# Substitutions in a minibinder against a clostridial GIN domain protein

A glutamate stands out in one loop of the target, placing a negative charge between a pair of polar glutamines and a hydrophobic valine. The target is an auto-transporter adhesin head GIN domain-containing protein from Clostridium, and the binder is a helical minibinder of 71 residues.

Target sequence: MKKIFTILSALLLLSFSMNNLTVNARTLNIQLSEGIYNIRDLKLMENTTYNIQNTSAGINLMIRMDGQQEVMESHRLLENSPKYNIGPLKYVDRIVILGPGTVTITE

Starting design: EEIGLDISEIKNPEDAEKAAEKFKGMDPDEARKYIIQQIEEQLEKMPDSKERRSIIIFLIAILFSLIPQQA

This is the structural model for those sequences.
Amino acid sequence: MKKIFTILSALLLLSFSMNNLTVNARTLNIQLSEGIYNIRDLKLMENTTYNIQNTSAGINLMIRMDGQQEVMESHRLLENSPKYNIGPLKYVDRIVILGPGTVTITE
Amino acid sequence: EEIGLDISEIKNPEDAEKAAEKFKGMDPDEARKYIIQQIEEQLEKMPDSKERRSIIIFLIAILFSLIPQQA
């Protein structure tokens, strides 16, 4: 069971209640805990650049790998890190998040 | 620290589960921090190569073998 991801997904569904989703839907805000993520499952677009930052306590590591598992980029995200550009993404890529906190992907 | 990881002996992904057995006696949080530190060191130390990628993938596999599955 993906408890952290499940909780974040439930919070996103609650935000779908039109009030919060309408106001916040103008800004992409995806929160990820430790795991390996598919670009399409995150609803991200290929050939697009995004930002990533650590908005939680603890240090996280972000790694992007292509379809042949080549490391395309990596970012060490200290607590309350600045935003780092990631991409341009390809749908074959995977995003690996390692660490105890959550990271946030924005546009 | 001499956890005894032998990265030069990487043969296939199944070896990651065997390597993870070396960490079963450690505090899970300490083992996680150690593996993440090893990943960071490999990312900094080695030029981008197939060997580096294989080592990174192997270390990631060890890490996920140590974590109680929450996903």

Every structure and effect described here is computed, and no binding has been measured. Each step makes substitutions in the parent sequence, the best design up to that point, and is judged against it. The first parent sequence is the starting design, which has no reliable predicted placement on the target.

## Step 1: L43Q and R53N

With L43Q in helix 2 and R53N in helix 3, the design is expected to be a weaker binder. Neutral amides replace a hydrophobic side chain and a positive one, but neither version docks convincingly, so contacts cannot explain the difference. The parent sequence stands.

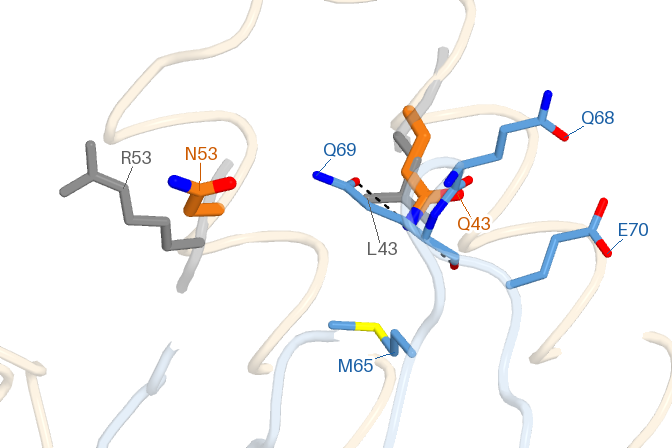
L43Q and R53N near target Met65, Gln68, Gln69 and Glu70, with the old binder overlaid on the new pose, old side chains in gray, new ones in orange and target residues in blue. Throughout, dashed lines are the polar contacts of just the one model drawn; some don't hold up in repeat predictions, and the text doesn't count them.

## Step 2: I57N and I60Y

The helix 3 pair I57N and I60Y is predicted to be damaging and is dropped. One isoleucine becomes polar and the other a bulky aromatic. Losing aliphatic surface may matter, although the placement is too uncertain to tell.

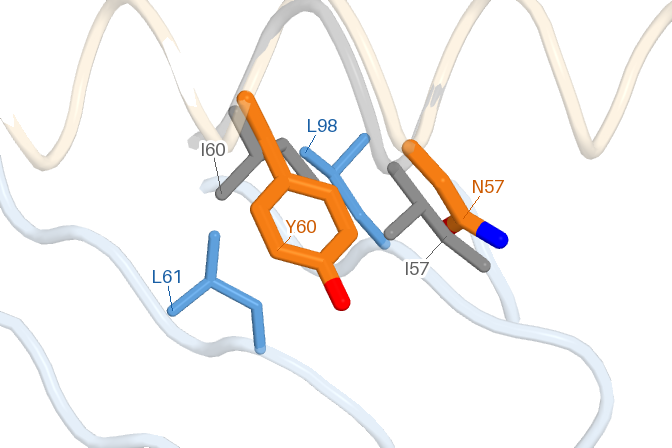
I60Y and I57N with target Leu61 and Leu98, the old binder overlaid on the new pose.

## Step 3: E2N and E41D

Substituting E2N in the N-terminal loop and E41D in helix 2 is predicted to be tolerated, without gain. The first removes a negative charge and the second shortens an acidic side chain. No dependable binding mode emerges, and neither is kept.

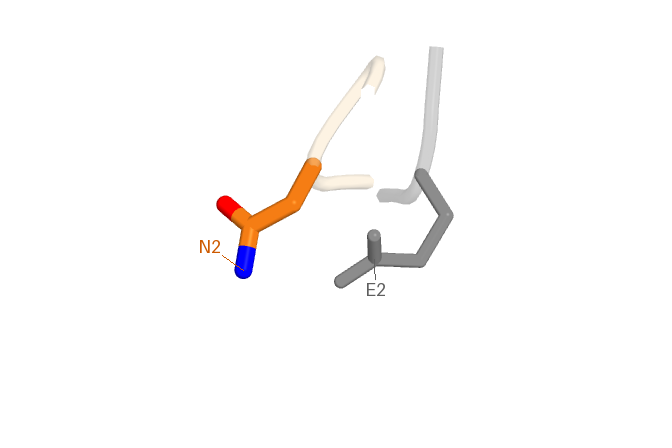
E2N with the old binder overlaid on the new pose and no target residue close enough to draw.

## Step 4: I39Q and F64I

A variant carrying I39Q in helix 2 and F64I in helix 3 is predicted to bind more weakly. It gives up a hydrophobic side chain and an aromatic ring, but without a credible complex neither loss can be tied to a contact. The starting design remains the parent sequence.

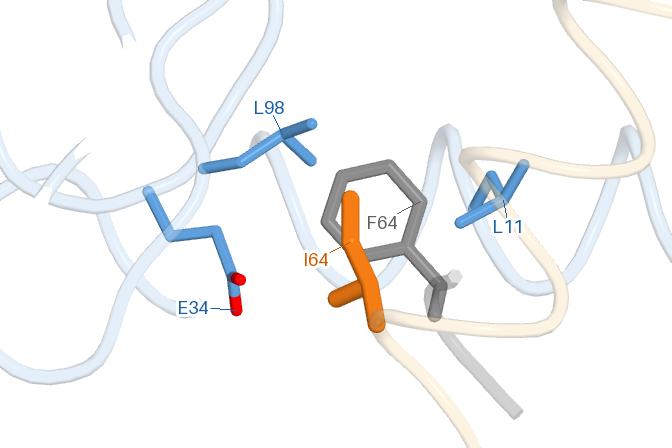
F64I near target Leu11, Glu34 and Leu98, the old binder overlaid on the new pose.

## Step 5: G4S, R52Q and Q70N

Together, the loop substitutions G4S and Q70N and the helix 3 substitution R52Q are expected to make a weaker binder. A flexible glycine and a positive charge disappear, and an amide side chain shortens. The docking stays unresolved, leaving the cause unknown, and all three are discarded.

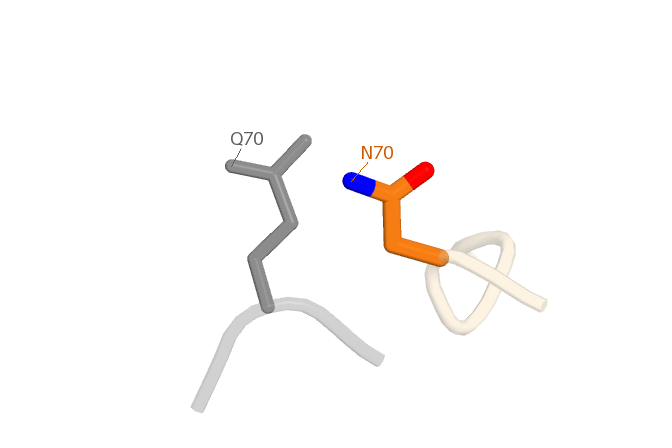
Q70N with the old binder overlaid on the new pose and no target residue within drawing range.

## Step 6: I55A, I57V and Q70D

With I55A and I57V in helix 3 and Q70D in the C-terminal loop, the design is predicted to bind more tightly. It now takes a defined position, with binder Val57 resting against target Gln69, while binder Ala55 and Asp70 make no lasting target contact. Smaller hydrophobic side chains may let helix 3 settle against the target, though no single substitution can be credited. This variant becomes the parent sequence.

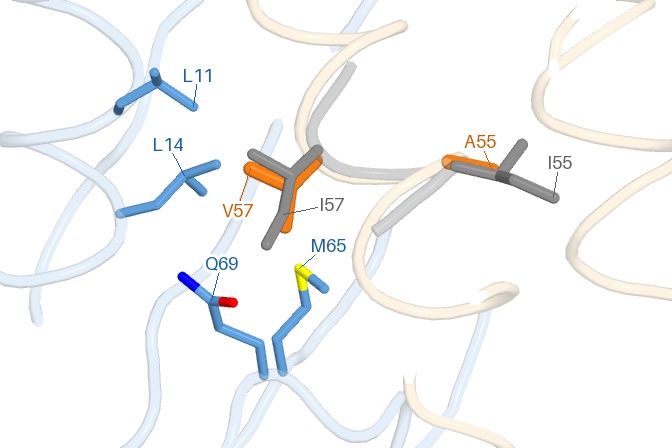
I57V and I55A with target Leu11, Leu14, Met65 and Gln69, the old binder overlaid on the new pose.

## Step 7: R53H and F64H

Introducing R53H and F64H into helix 3 is predicted to be severely damaging. In the parent sequence, binder Arg53 hydrogen-bonds to the backbone of target Gln68 and lies against Gln69, while binder Phe64 sits among target Ala10, Glu34, Gly35, Ile36 and Leu98. Histidine lacks the reach of arginine and is more polar than phenylalanine, so either change could explain why the variant loses its defined placement. Both are rejected.

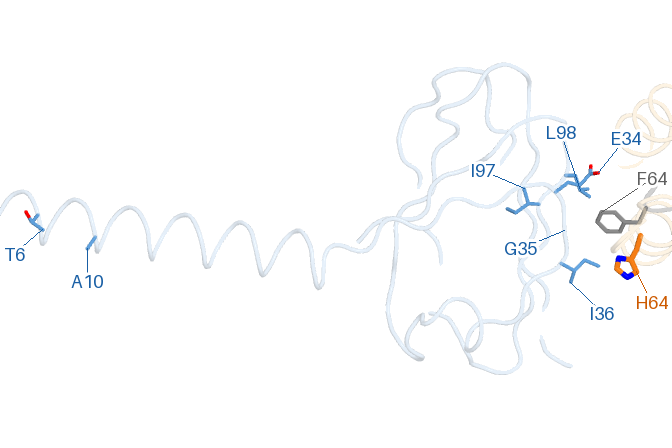
F64H among target Ala10, Glu34, Gly35, Ile36 and Leu98.

## Step 8: P13M and D48K

Predicted binding is essentially unchanged by P13M in helix 1 and D48K in the loop before helix 3. Binder residue 13 trades contact with target Leu8 for target Ile7. Binder Asp48 lies close to the like charge of target Glu70, the loop glutamate; lysine removes that repulsion but only grazes target Val71. The effects may be small or may cancel, and the parent sequence is retained.

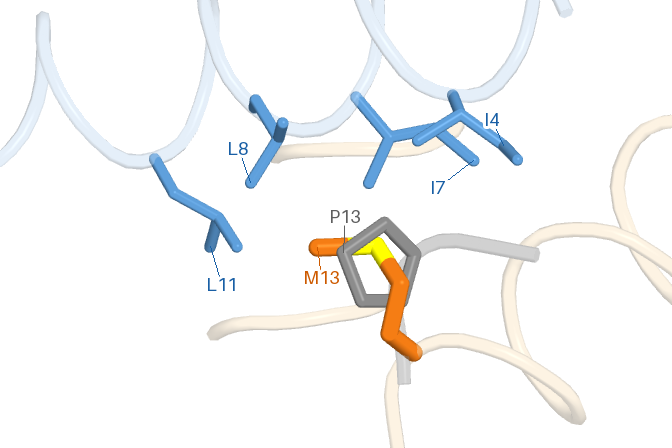
P13M beside target Ile4, Ile7, Leu8 and Leu11.

## Step 9: D48R and L63F

Pairing D48R in the same loop with L63F in helix 3 is predicted to be advantageous. Binder Arg48 forms a salt bridge with target Glu70 and a hydrogen bond to the backbone of target Val71. Lysine makes neither, which suggests that the reach and multiple donors of the guanidinium group suit this loop.

Binder Phe63 keeps the leucine's contact with target Leu98 and extends to target Glu34. Elsewhere, binder Ile36 meets target Leu61 and binder Ile60 meets target Met65, while binder Leu43 leaves target Ile63. Both substitutions plausibly contribute, and both are carried forward.

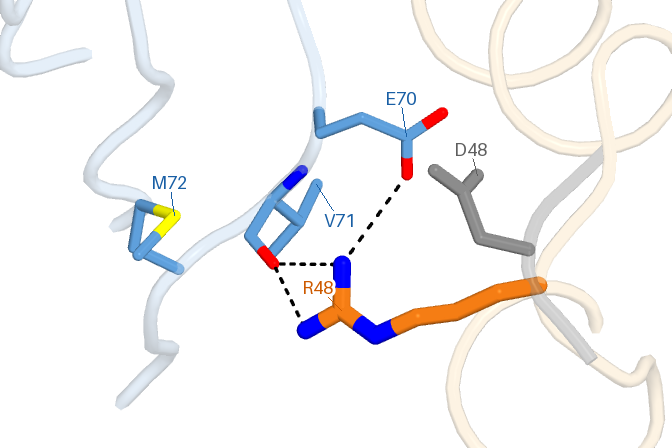
D48R beside target Glu70, Val71 and Met72.

## Step 10: E2N, F58L and F63L

The design with E2N in the N-terminal loop and F58L and F63L in helix 3 is expected to be a much weaker binder. Beforehand, binder Phe58 leans on target Leu11, binder Phe63 covers target Glu34 and Leu98, and binder Glu2 has no regular partner. Afterwards the binder cannot be placed reliably, perhaps because leucines fill less space than the rings. The variant is set aside.

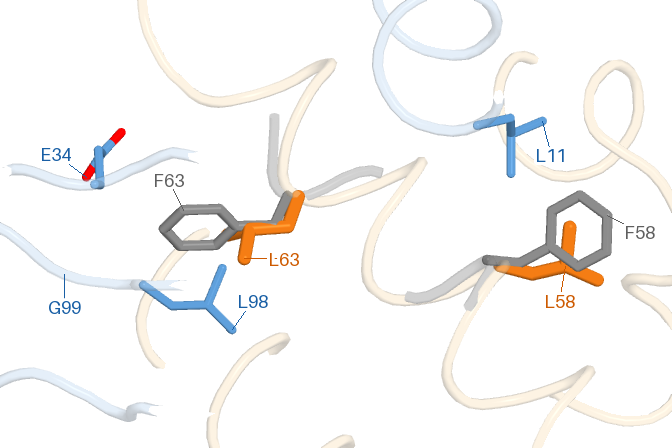
F63L and F58L with target Leu11, Glu34, Leu98 and Gly99, the variant overlaid on the earlier pose.

## Step 11: S54R and D70N

S54R in helix 3, combined with D70N in the C-terminal loop, is expected to yield a stronger binder. Neither position touches the target consistently before or after, so contacts do not account for the gain. Both changes make the binder's net charge less negative, which might help near the target's glutamates. They enter the parent sequence.

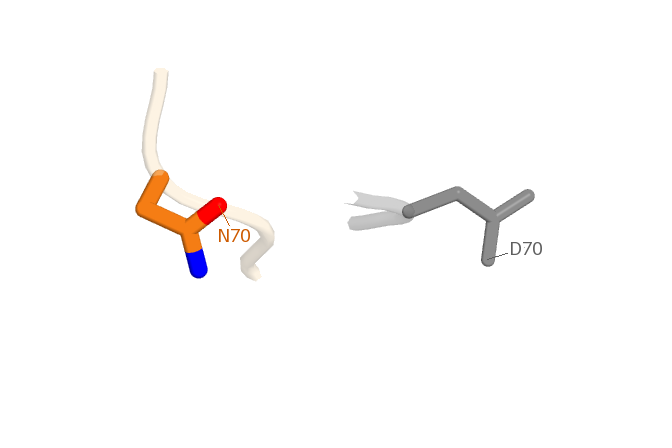
D70N with the old binder overlaid on the new pose and no target residue near enough to show.

## Step 12: F63L and S65M

When helix 3 carries F63L and S65M, the design is predicted to bind far more weakly. Binder Leu63 retains target Leu98 but loses Glu34. Binder Ser65 has a backbone hydrogen bond with target Lys3 and nestles against target Lys3, Thr6 and Ile7, whereas methionine holds none of these, possibly for lack of room. Binder Pro13 and Ala16 also lose their contacts with the target helix. Neither substitution is kept.

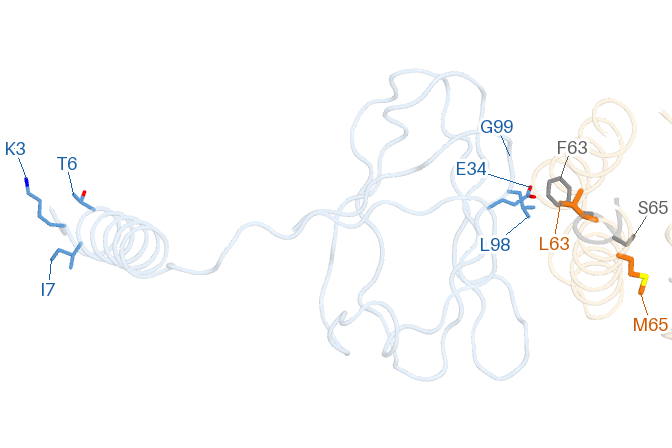
F63L and S65M with target Lys3, Thr6, Ile7, Glu34 and Leu98.

## Step 13: P13L and F63M

The combination of P13L in helix 1 and F63M in helix 3 is predicted to be damaging. Binder Met63 still reaches target Glu34 and Leu98. Binder residue 13 moves from target Leu8 and Leu11 to Ile4, Ile7 and Leu8, and the hydrogen bond between binder Ser65 and target Lys3 disappears. An altered fit on the target helix or the missing ring could be responsible, and the parent sequence stands.

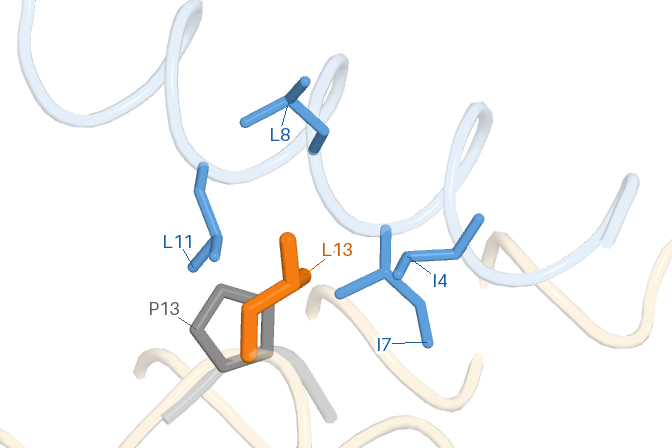
P13L beside target Ile4, Ile7, Leu8 and Leu11.

## Step 14: I7V, F63L and A71Q

A much weaker binder is expected from F63L with the loop substitutions I7V and A71Q. The loop positions have no persistent target contact in either form, while binder Leu63 again falls short of target Glu34. The binder shifts: its Leu43 meets target Leu61, Ile63 and Ser74, and its Pro13 and Ala16 lose the target helix. The variant is discarded. F63L is common to three large predicted losses, making it the likely cause, although it is not tested alone.

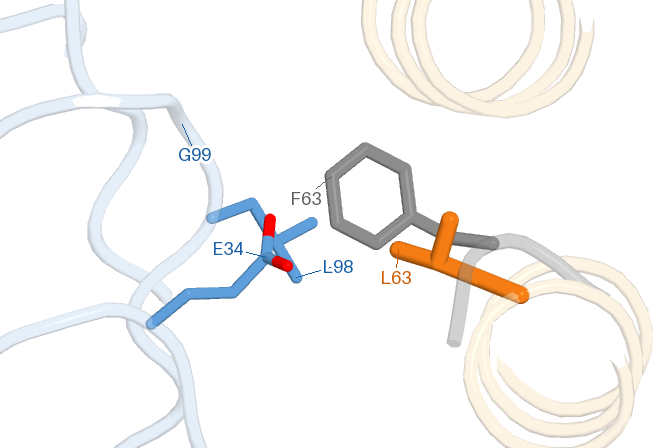
F63L beside target Glu34, Leu98 and Gly99.

## Step 15: I56A and F64L

I56A and F64L, both in helix 3, are predicted to be highly damaging. Binder Ile56 had been lying against target Val71, and binder Phe64 against target Glu34, Gly35, Ile36 and Leu98. The variant has no trustworthy docked position, plausibly because smaller side chains leave these patches underfilled, and it is not carried forward.

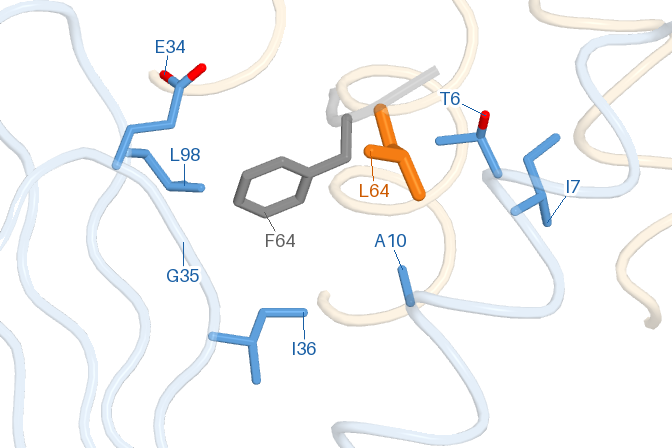
F64L with target Ala10, Glu34, Gly35, Ile36 and Leu98, the variant overlaid on the earlier pose.

## Step 16: P13Y and R32Y

With P13Y in helix 1 and R32Y in helix 2, the design is predicted to bind much more weakly. In the parent sequence, binder Pro13 fits against target Leu8 and Leu11, and binder Arg32 forms a salt bridge with target Glu34. Tyrosine is much bulkier than proline and lacks the charge of arginine, so either change may explain why the placement becomes uncertain. Both are dropped.

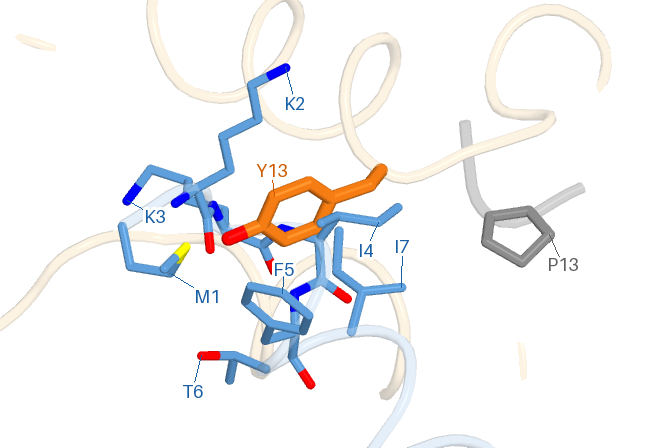
P13Y near target Met1 through Ile7, the variant overlaid on the earlier pose.

## Step 17: I10L and L66V

The loop substitution I10L and the helix 3 substitution L66V are together predicted to be advantageous. Binder residue 10 has no stable target contact in either form, and binder residue 66 only brushes target Lys3 in both. Binder Arg32, however, gains contact with target Gly99 and Pro100. The benefit may therefore be indirect, through adjusted packing within the binder. Both substitutions are kept.

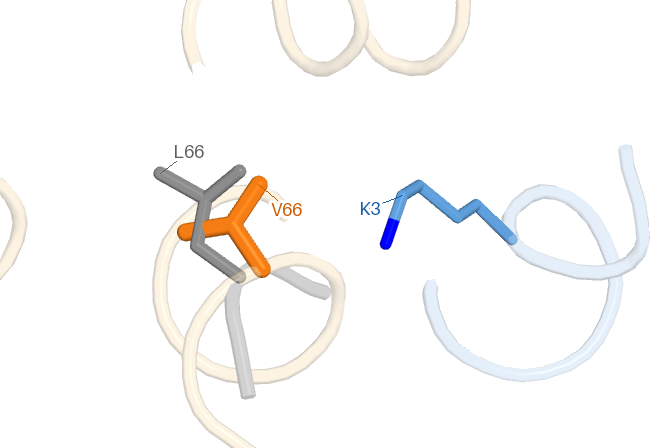
L66V beside target Lys3.

## Step 18: P13W and N70Y

Placing P13W in helix 1 and N70Y in the C-terminal loop is expected to give a far weaker binder. Binder Trp13 contacts target Phe5 in place of Leu8 and Leu11, while binder residue 70 remains without a steady partner. Binder Ala16, Glu17 and Arg32 lose target Ile7, Ile4 and Gly99, respectively. The large indole probably disturbs the fit between the helices, and the parent sequence is retained.

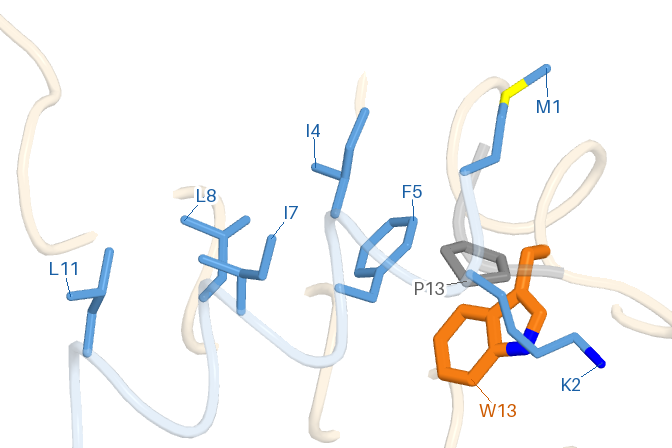
P13W with target Ile4, Phe5, Ile7, Leu8 and Leu11.

## The design with I10L, D48R, S54R, I55A, I57V, L63F, L66V and Q70N

The best design overall comes from step 17 and also inherits the changes of steps 6, 9 and 11. It is predicted to bind far more tightly than the starting design, through a confidently modelled interface.

Final design: EEIGLDISELKNPEDAEKAAEKFKGMDPDEARKYIIQQIEEQLEKMPRSKERRRAIVFLIAIFFSVIPQNA

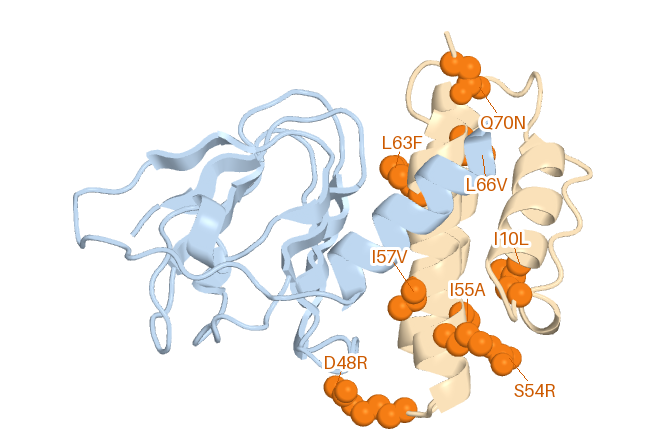
The whole final complex, with the target in pale blue, the binder in pale orange and side chains that differ from the start as orange spheres.

Because substitutions always come in groups, preferences at single positions remain inferences. The predictions favor a hydrophobic face on binder helix 3, led by Phe63 and Phe64 over target Glu34 and Leu98, with the second ring extending to target Gly35 and Ile36. Binder Val57, Phe58, Ile60 and Ala61 collectively cover target Ile7, Leu11, Leu14, Met65 and Val96. Binder Leu43 and Ile56 meet target Val71, and binder Ile36 meets target Leu61 and Leu98.

Around this core, the predictions favor complementary charge. Binder Arg48, Arg52 and Arg53 pair with target Glu70, binder Arg32 with target Glu34, and binder Glu40 with target Arg76. Along the target's N-terminal helix, the favored design has the compact binder residues Pro13, Ala16 and Ser65, although flexible methionine appears tolerated at position 13.

The predictions argue against leucine at binder position 63, replacement of binder Phe64, large aromatics at binder position 13 and an acidic side chain facing target Glu70. More tentatively, they also disfavor a long side chain at binder position 65 and smaller ones at binder positions 56 and 58.